Stepwise changes to a nanobody against a response regulator transcription factor

The most distinctive residue of this site was an arginine near the target's C-terminal end, a positive charge in a stretch of mostly greasy side chains. The target was a response regulator transcription factor from the Terrabacteria group, possibly one domain of it. Response regulators are proteins that bacteria use to turn signals into changes in gene expression. The binder was a nanobody, numbered sequentially along the chain shown. The binding effects below are plausible but remain predictions: structures and outcomes alike were computed, not measured.

Target sequence: MRAPAEEQLSGREIEVLTLVAQGQSNKDIAKQLHISTATVKTHLIHIYGKLGVSDRTAAVTTALEKGILRLNKS
Starting design: QVQLVQSGGGLVQAGGSLRLSCAASVRLIILQDVGWYRQAPGKQRELVADIDILGSTKYADSGKGRFTISRDNAKNTVYLQMNRLKPEDTAVYYCHASFYFGGRKDAWGQGTQVTVSS

The predicted pose of the binder on its target:
């Protein structure tokens, strides 16, 4: 029995993942979101856990496959 | 929960310009597909312009070359710049966003009237 949140990314996690999909570095993401790079890394660890992946390429691919991220509606 | 508040619009003569604004209650980076639709009386709501998370834009033929969509993440605002307006552009314009939060969701702005007089 798992809480629904394990399969749902928070708003901040969606922001981080979106910026990763844009190809931004952790440093650039931290700057844009006004947080530390350590905080960005923590968000990524949580994102990887929620998506069942181990790296940022897999995170983006999985998010696209699951419909969590979408590029162009058609 | 996500609110889109529109501003701009109004009455303008043919050949004129208007800029529509749409301010989001959340950071734009959360909104994955934002755009503008319009609906004239007796017609179906139609896409005008749309921009995705990578900045890729899509324009309806009716406004292509005259309309420009952009976004400003710092201001949480999406813009539609409309140049060389024609009476045929008269419609209610709606801001729209698609996003993911516990599933795919949509939000719509309240609508703003654009009237182009000849």
């Amino acid at each position: 029995m798992r809480a629904p949140a394990e399969e749902q990314l928070s708003g901040r996690e969606i922001e981080v993942l979106t910026l990763v999909a844009q190809g931004q570095s952790n440093k650039d993401i931290a700057k844009q979101l006004h947080i530390s790079t350590a905080t960005v890394k923590t968000h990524l660890i949580h994102i990887y856990g929620k998506l069942g992946v181990s790296d940022r390429t897999a995170a983006v691919t999985t998010a696209l496959e699951k419909g969590i991220l979408r590029l162009n509606k058609s | 929960q996500v609110q889109l508040v529109q501003s701009g619009g109004g009455l303008v003569q043919a050949g004129g310009s208007l800029r529509l604004s749409c301010a989001a209650s959340v950071r734009l980076i959360i909104l994955q597909d934002v755009g503008w639709y319009r609906q004239a009386p007796g017609k179906q709501r139609e896409l005008v312009a749309d921009i995705d998370i990578l900045g890729s834009t899509k324009y309806a033929d009716s406004g292509k070359g005259r309309f420009t969509i952009s976004r400003d993440n710092a201001k949480n605002t999406v813009y539609l710049q409309m140049n060389r307006l024609k009476p045929e552009d008269t419609a209610v314009y709606y801001c729209h966003a698609s996003f993911y939060f516990g599933g795919r969701k949509d939000a719509w702005g309240q609508g703003t009237q654009v009237t182009v007089s000849s």

The arginine is Arg70. It lies in the target loop running from Gly67 to Lys73, beside Ile68, Leu69, Leu71 and Asn72. A helical face with Glu15, Thr18 and Leu19 completes the site. In the starting design, binder CDR1 lay against that helix and also reached the loop, CDR2 covered Leu71 and Asn72, and CDR3 approached Arg70. Each step below made one or two changes to the running best.

Step 1. The changes were I29L/G102E, in CDR1 and CDR3. Summary for I29L/G102E: a predicted improvement, so both were carried forward. Ile29 had rested against the target's Glu15, Thr18 and Leu19. Leu29 kept all three contacts, and its backbone gained a hydrogen bond to Thr18. Residue 102 had only slight contact with the target's Gln8 before and after. The better fit of leucine may have helped, but the two changes were not separated.

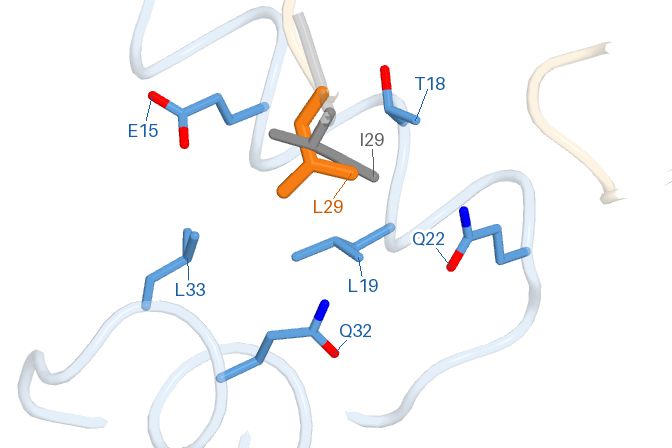
Close-up of I29L, with the old side chain in gray, the new one in orange and the target's residues, including Glu15, Thr18 and Leu19, in blue. The close-ups each come from a single predicted structure, whose polar contacts are dashed; the text follows the consensus of the predictions, so the two can differ.

Step 2. The change was Q32Y, in CDR1. If the binder takes on Q32Y, its engagement with the target will likely be badly impaired; the running best stayed as it was. Gln32 had touched Leu69 and Arg70 while its side chain hydrogen-bonded to the backbone of Gly67 and Ile68. The model could not place Tyr32 reliably. The larger aromatic ring probably did not fit where the slim amide had.

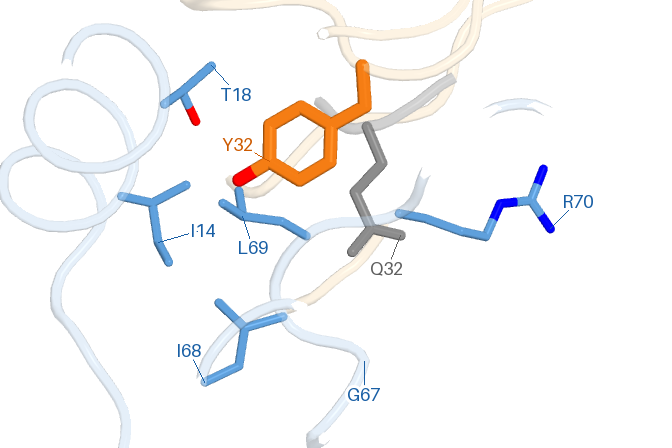
Close-up of Q32Y near the target's Gly67, Ile68, Leu69 and Arg70.

Step 3. The change was D52H, in CDR2. Per the run, D52H appears to compromise predicted binding severely, and it was not kept. Asp52 had lain against Leu71 and Asn72, with its side chain hydrogen-bonded to the backbone of Asn72. His52 had no dependable modelled position. Swapping a small acid for a bulkier ring likely cost that bond.

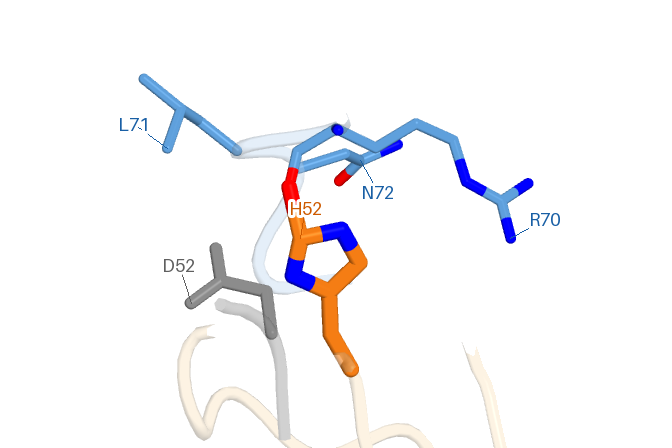
Close-up of D52H near the target's Arg70, Leu71 and Asn72.

Step 4. The change was I53L, in CDR2. The complex between the target and the I53L variant was predicted to bind less tightly than the running best, which was retained. Ile53 had touched Thr18, Leu69 and Leu71, with a backbone hydrogen bond to Gln22. Leu53 touched Thr18, Gln22 and Leu69 instead. The whole pose also shifted, and binder Arg27 lost its salt bridge with Glu15. That lost charge pairing may account for part of the result.

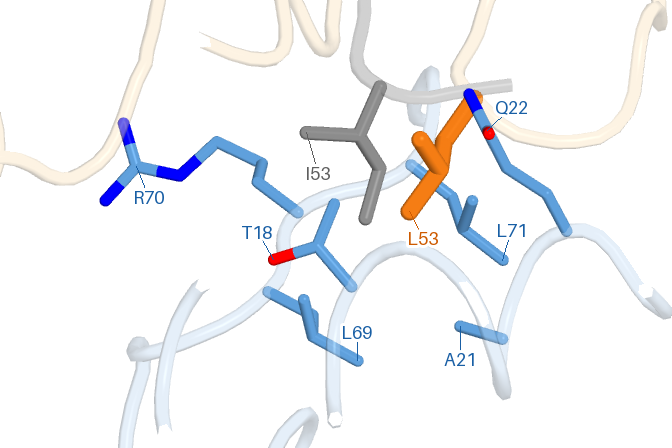
Close-up of I53L near the target's Thr18, Gln22, Leu69 and Leu71.

Step 5. The change was D33I, in CDR1. Summary for D33I: a large predicted improvement, and it was carried forward. Asp33 had made only marginal contact with Arg70 and Asn72. Ile33 settled against Arg70, Leu71 and Asn72. Around it, binder Asp50 came to rest on Asn72, and Ser98 regained a hydrogen bond to Arg70. A greasy side chain probably suits the neighborhood of Leu71 better than a charged one.

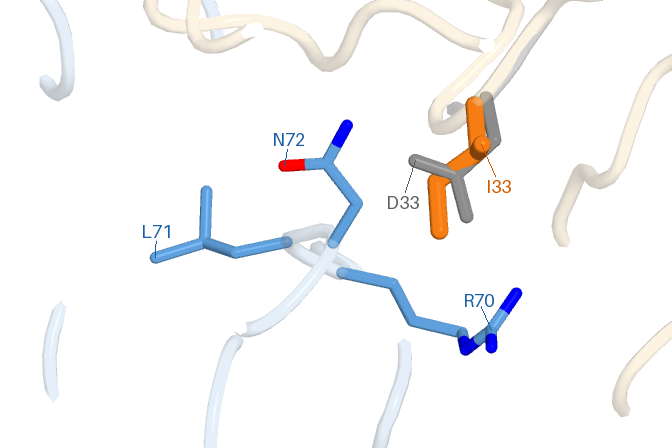
Close-up of D33I near the target's Arg70, Leu71 and Asn72.

Step 6. The changes were I53L/R104L, in CDR2 and CDR3. If the binder takes on I53L/R104L, its engagement with the target will likely be impaired; neither was kept. Leu53 kept every contact Ile53 had made, including the backbone hydrogen bond to Gln22. Leu104 still touched Arg70, without the like charge of Arg104 nearby. Binder Tyr100 even gained contact with Gln8. The contacts therefore don't explain the loss, and the pair cannot be split, although I53L had also fared worse alone.

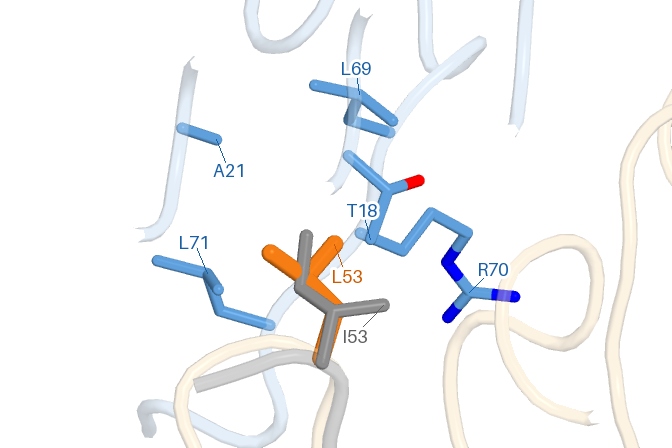
Close-up of I53L, from the step that paired it with R104L, near the target's Thr18, Leu69 and Leu71.

Step 7. The change was D50Y, in CDR2. Per the run, D50Y appears to compromise predicted binding heavily, and the running best was unchanged. Asp50 had both touched Asn72 and hydrogen-bonded to it. Tyr50 could not be positioned with any assurance. A small acid was replaced by a large ring, which probably had too little room there.

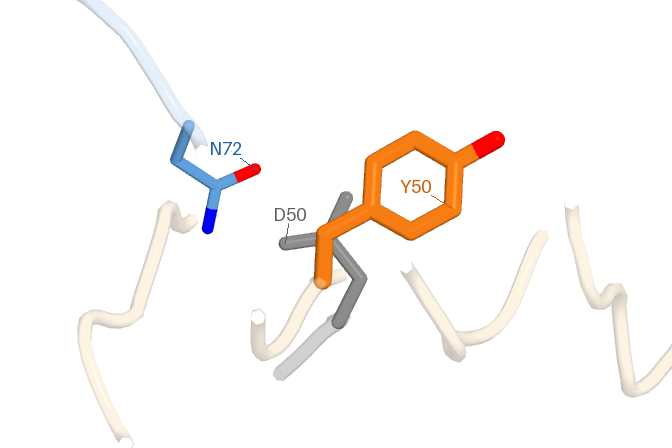
Close-up of D50Y near the target's Asn72.

Step 8. The changes were S98D/F101Y, both in CDR3. The complex between the target and the S98D/F101Y variant was predicted to bind more tightly than the running best, and both changes were carried forward. Ser98 had hydrogen-bonded to Arg70; Asp98 formed a salt bridge with it. Phe101 had no lasting contact, whereas Tyr101 lay against Gly11 and Ile14. The opposite charge facing Arg70 likely helped, but the gain belongs to the pair.

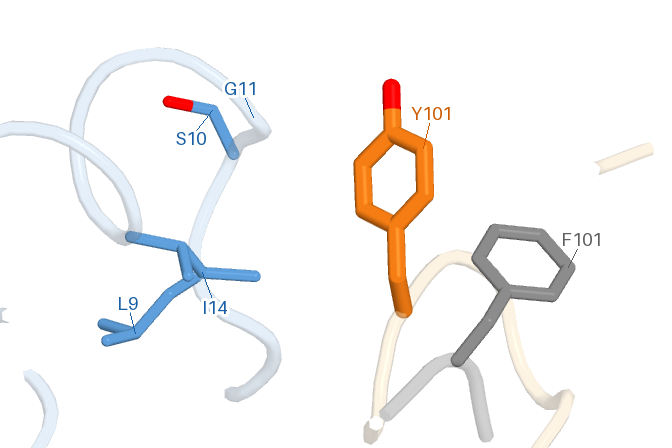
Close-up of F101Y near the target's Leu9, Ser10, Gly11 and Ile14.

Step 9. The changes were D52N/Y101R, in CDR2 and CDR3. Summary for D52N/Y101R: a predicted setback, and neither was kept. Asp52 had bonded to the backbone of Asn72 and touched Leu71 and Asn72; Asn52 bonded to the backbone of Leu71 and touched only that residue. Arg101 lost Tyr101's contacts with Gly11 and Ile14. New contacts with Lys73 did not make up the difference. Losing the acid and the aromatic ring may both have mattered, but the step does not separate them.

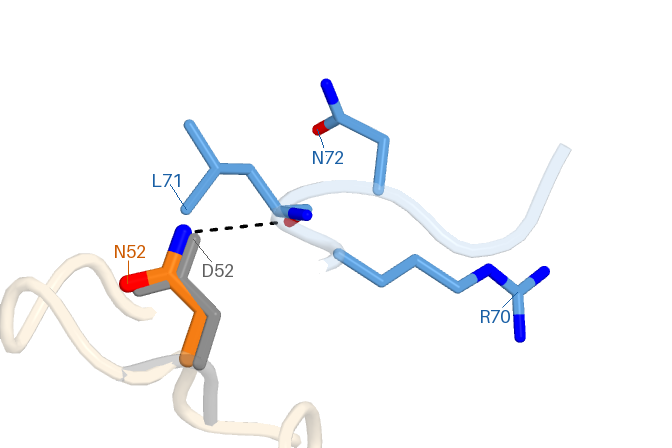
Close-up of D52N near the target's Arg70, Leu71 and Asn72.

Step 10. The change was K58Y, in CDR2. If the binder takes on K58Y, its engagement with the target will likely be strongly impaired, so it was set aside. Lys58 had rested against Asn72. Tyr58 had no trustworthy modelled position. A rigid ring may suit this spot less than a flexible chain, though one lost contact is thin evidence for so large an effect.

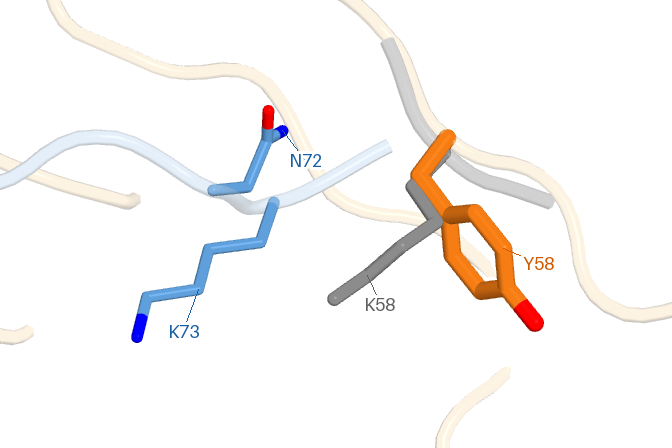
Close-up of K58Y near the target's Asn72 and Lys73, with the variant laid onto the earlier design's pose.

Step 11. The changes were F99E/G103S, both in CDR3. Per the run, F99E/G103S appears to compromise predicted binding greatly, and neither was kept. The backbone of Phe99 had hydrogen-bonded to Arg70; Glu99 made no lasting contact. Residue 103 went from a slight touch on Gln8 to none. Binder Gln32 and Tyr100 also lost Ile68. Exchanging a greasy ring for a charge may have unsettled the loop, but the pair was not separated.

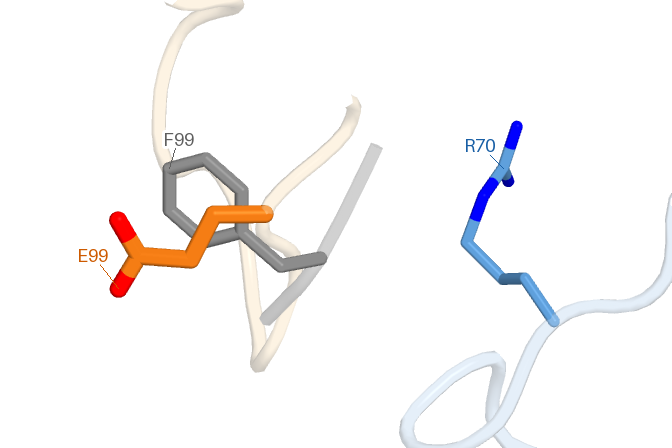
Close-up of F99E near the target's Arg70.

Step 12. The change was Q32L, in CDR1. The complex between the target and the Q32L variant was predicted to bind far less tightly than the running best, which stood. Gln32 had touched Ile68, Leu69 and Arg70, with its side chain hydrogen-bonded to the backbone of Arg70. Leu32 could not be placed reliably. Leucine is close to glutamine in size but has no polar group to make that bond, a likely reason for the loss.

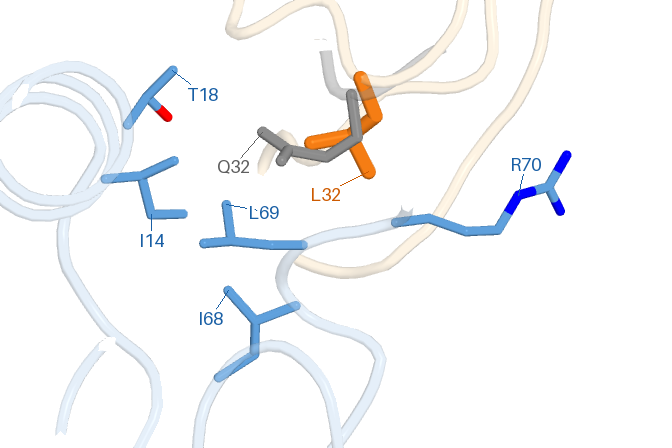
Close-up of Q32L near the target's Ile68, Leu69 and Arg70.

Step 13. The change was I30W, in CDR1. Summary for I30W: a large predicted setback, and it was not kept. Ile30 had touched Gly11; Trp30 touched Gly11 and also Glu15. Elsewhere, Gln32 lost Ile68, Phe99 lost its backbone hydrogen bond to Arg70, and Tyr101 lost Gly11. The much larger side chain probably crowded its neighbors, costing more than it added.

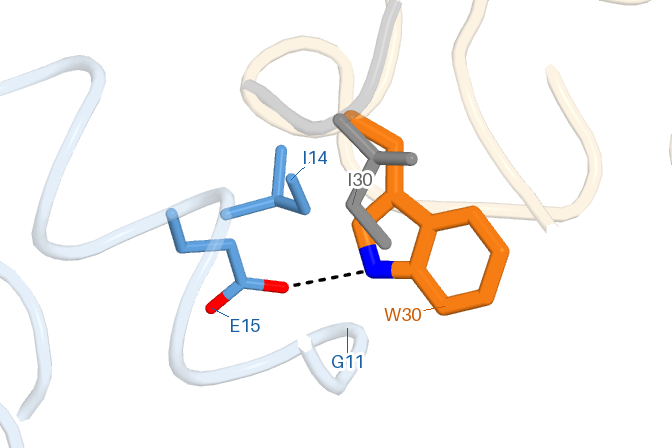
Close-up of I30W near the target's Gly11, Ile14 and Glu15.

Step 14. The change was S56N, in CDR2. If the binder takes on S56N, its engagement with the target will likely be preserved; with no gain, the running best was left alone. Ser56 had bonded to Asn72 through both backbone and side chain. Asn56 kept the backbone bond, lost the other and lay against Lys73. These small exchanges plausibly balanced out between two short polar residues.

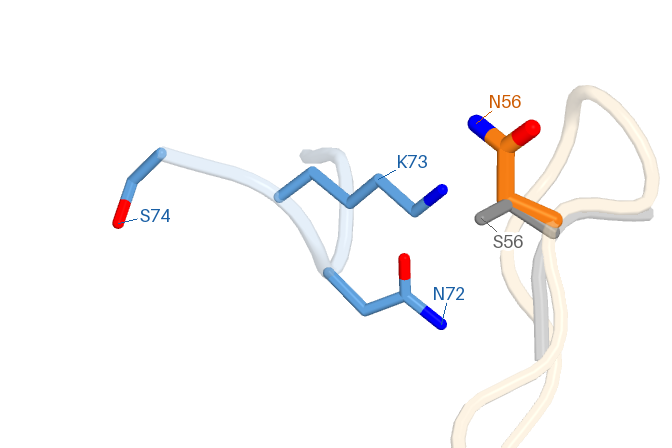
Close-up of S56N near the target's Asn72, Lys73 and Ser74.

Step 15. The changes were I30M/F99I, in CDR1 and CDR3. Per the run, I30M/F99I appears to compromise predicted binding badly, and neither was kept. Met30 held Gly11 and added Glu15, as Trp30 had. Ile99 lost the backbone hydrogen bond that Phe99 had made to Arg70, and Lys105 lost its own. Weaker hold on Arg70 may be the cause, but the two changes came together.

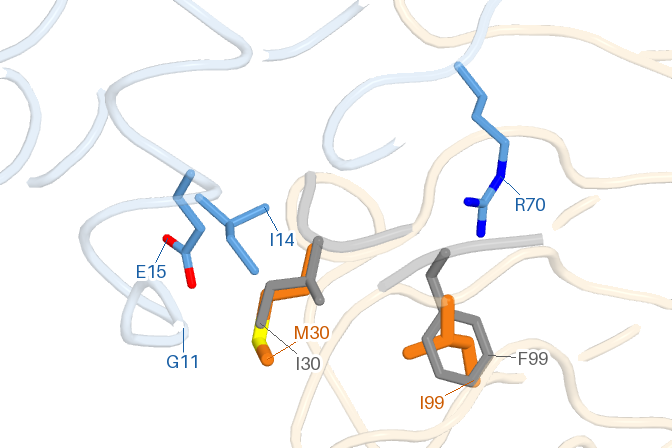
Close-up of I30M and F99I near the target's Gly11, Ile14, Glu15 and Arg70.

Step 16. The changes were L29D/F99I, in CDR1 and CDR3. The complex between the target and the L29D/F99I variant was predicted to bind much less tightly than the running best, and both were dropped. Leu29 had lain against Glu15, Thr18 and Leu19; neither Asp29 nor Ile99 had a dependable modelled position. An acid beside Glu15 would likely be repelled, though F99I may share the blame.

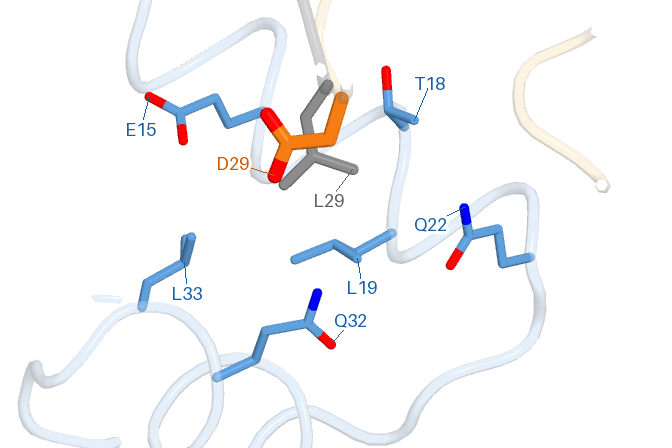
Close-up of L29D near the target's Glu15, Thr18 and Leu19, with the variant laid onto the earlier design's pose.

The overall best was therefore the design from step 8, carrying I29L, D33I, S98D, F101Y and G102E. It was predicted to bind far better than the starting design.

Final design: QVQLVQSGGGLVQAGGSLRLSCAASVRLLILQIVGWYRQAPGKQRELVADIDILGSTKYADSGKGRFTISRDNAKNTVYLQMNRLKPEDTAVYYCHADFYYEGRKDAWGQGTQVTVSS

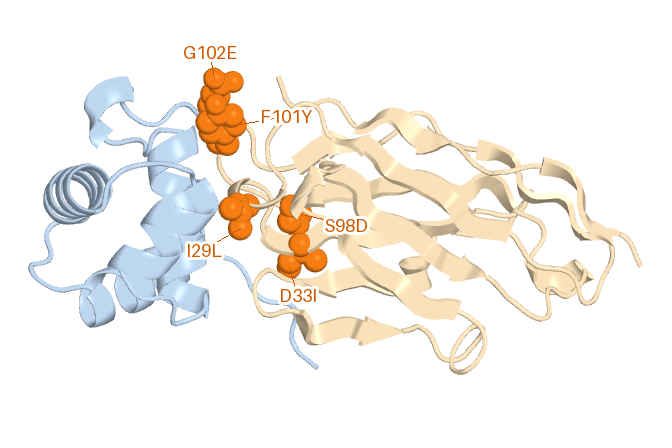
The whole final complex, with the target in pale blue, the binder in pale orange and the side chains that differ from the start as orange spheres.

What this target wants from a binder, as far as the predictions favor, is a greasy CDR1, small acids in CDR2 and a negative charge facing Arg70. At position 29, leucine suits the helix around Thr18 and Leu19; an acid there looks risky. Position 30 favors isoleucine over larger side chains, though methionine was tried only alongside F99I. Position 33 wants a greasy side chain against Leu71, the clearest single gain. Position 32 needs glutamine, since neither a bulky ring nor a purely greasy chain could replace it.

In CDR2, Asp50 and Asp52 hold Asn72 and are best kept; bulky rings fared badly at both, and asparagine at 52 was tested only with Y101R. Isoleucine is preferred to leucine at 53, for reasons the contacts leave unclear. Lys58 should stay, while position 56 tolerates serine or asparagine. In CDR3, Asp98 and Tyr101 are favored as a pair, and Phe99 is best left alone, although every change to it came with another. The main things to avoid are bulk around Asn72, an acid beside Glu15 and the loss of contacts that hold Arg70.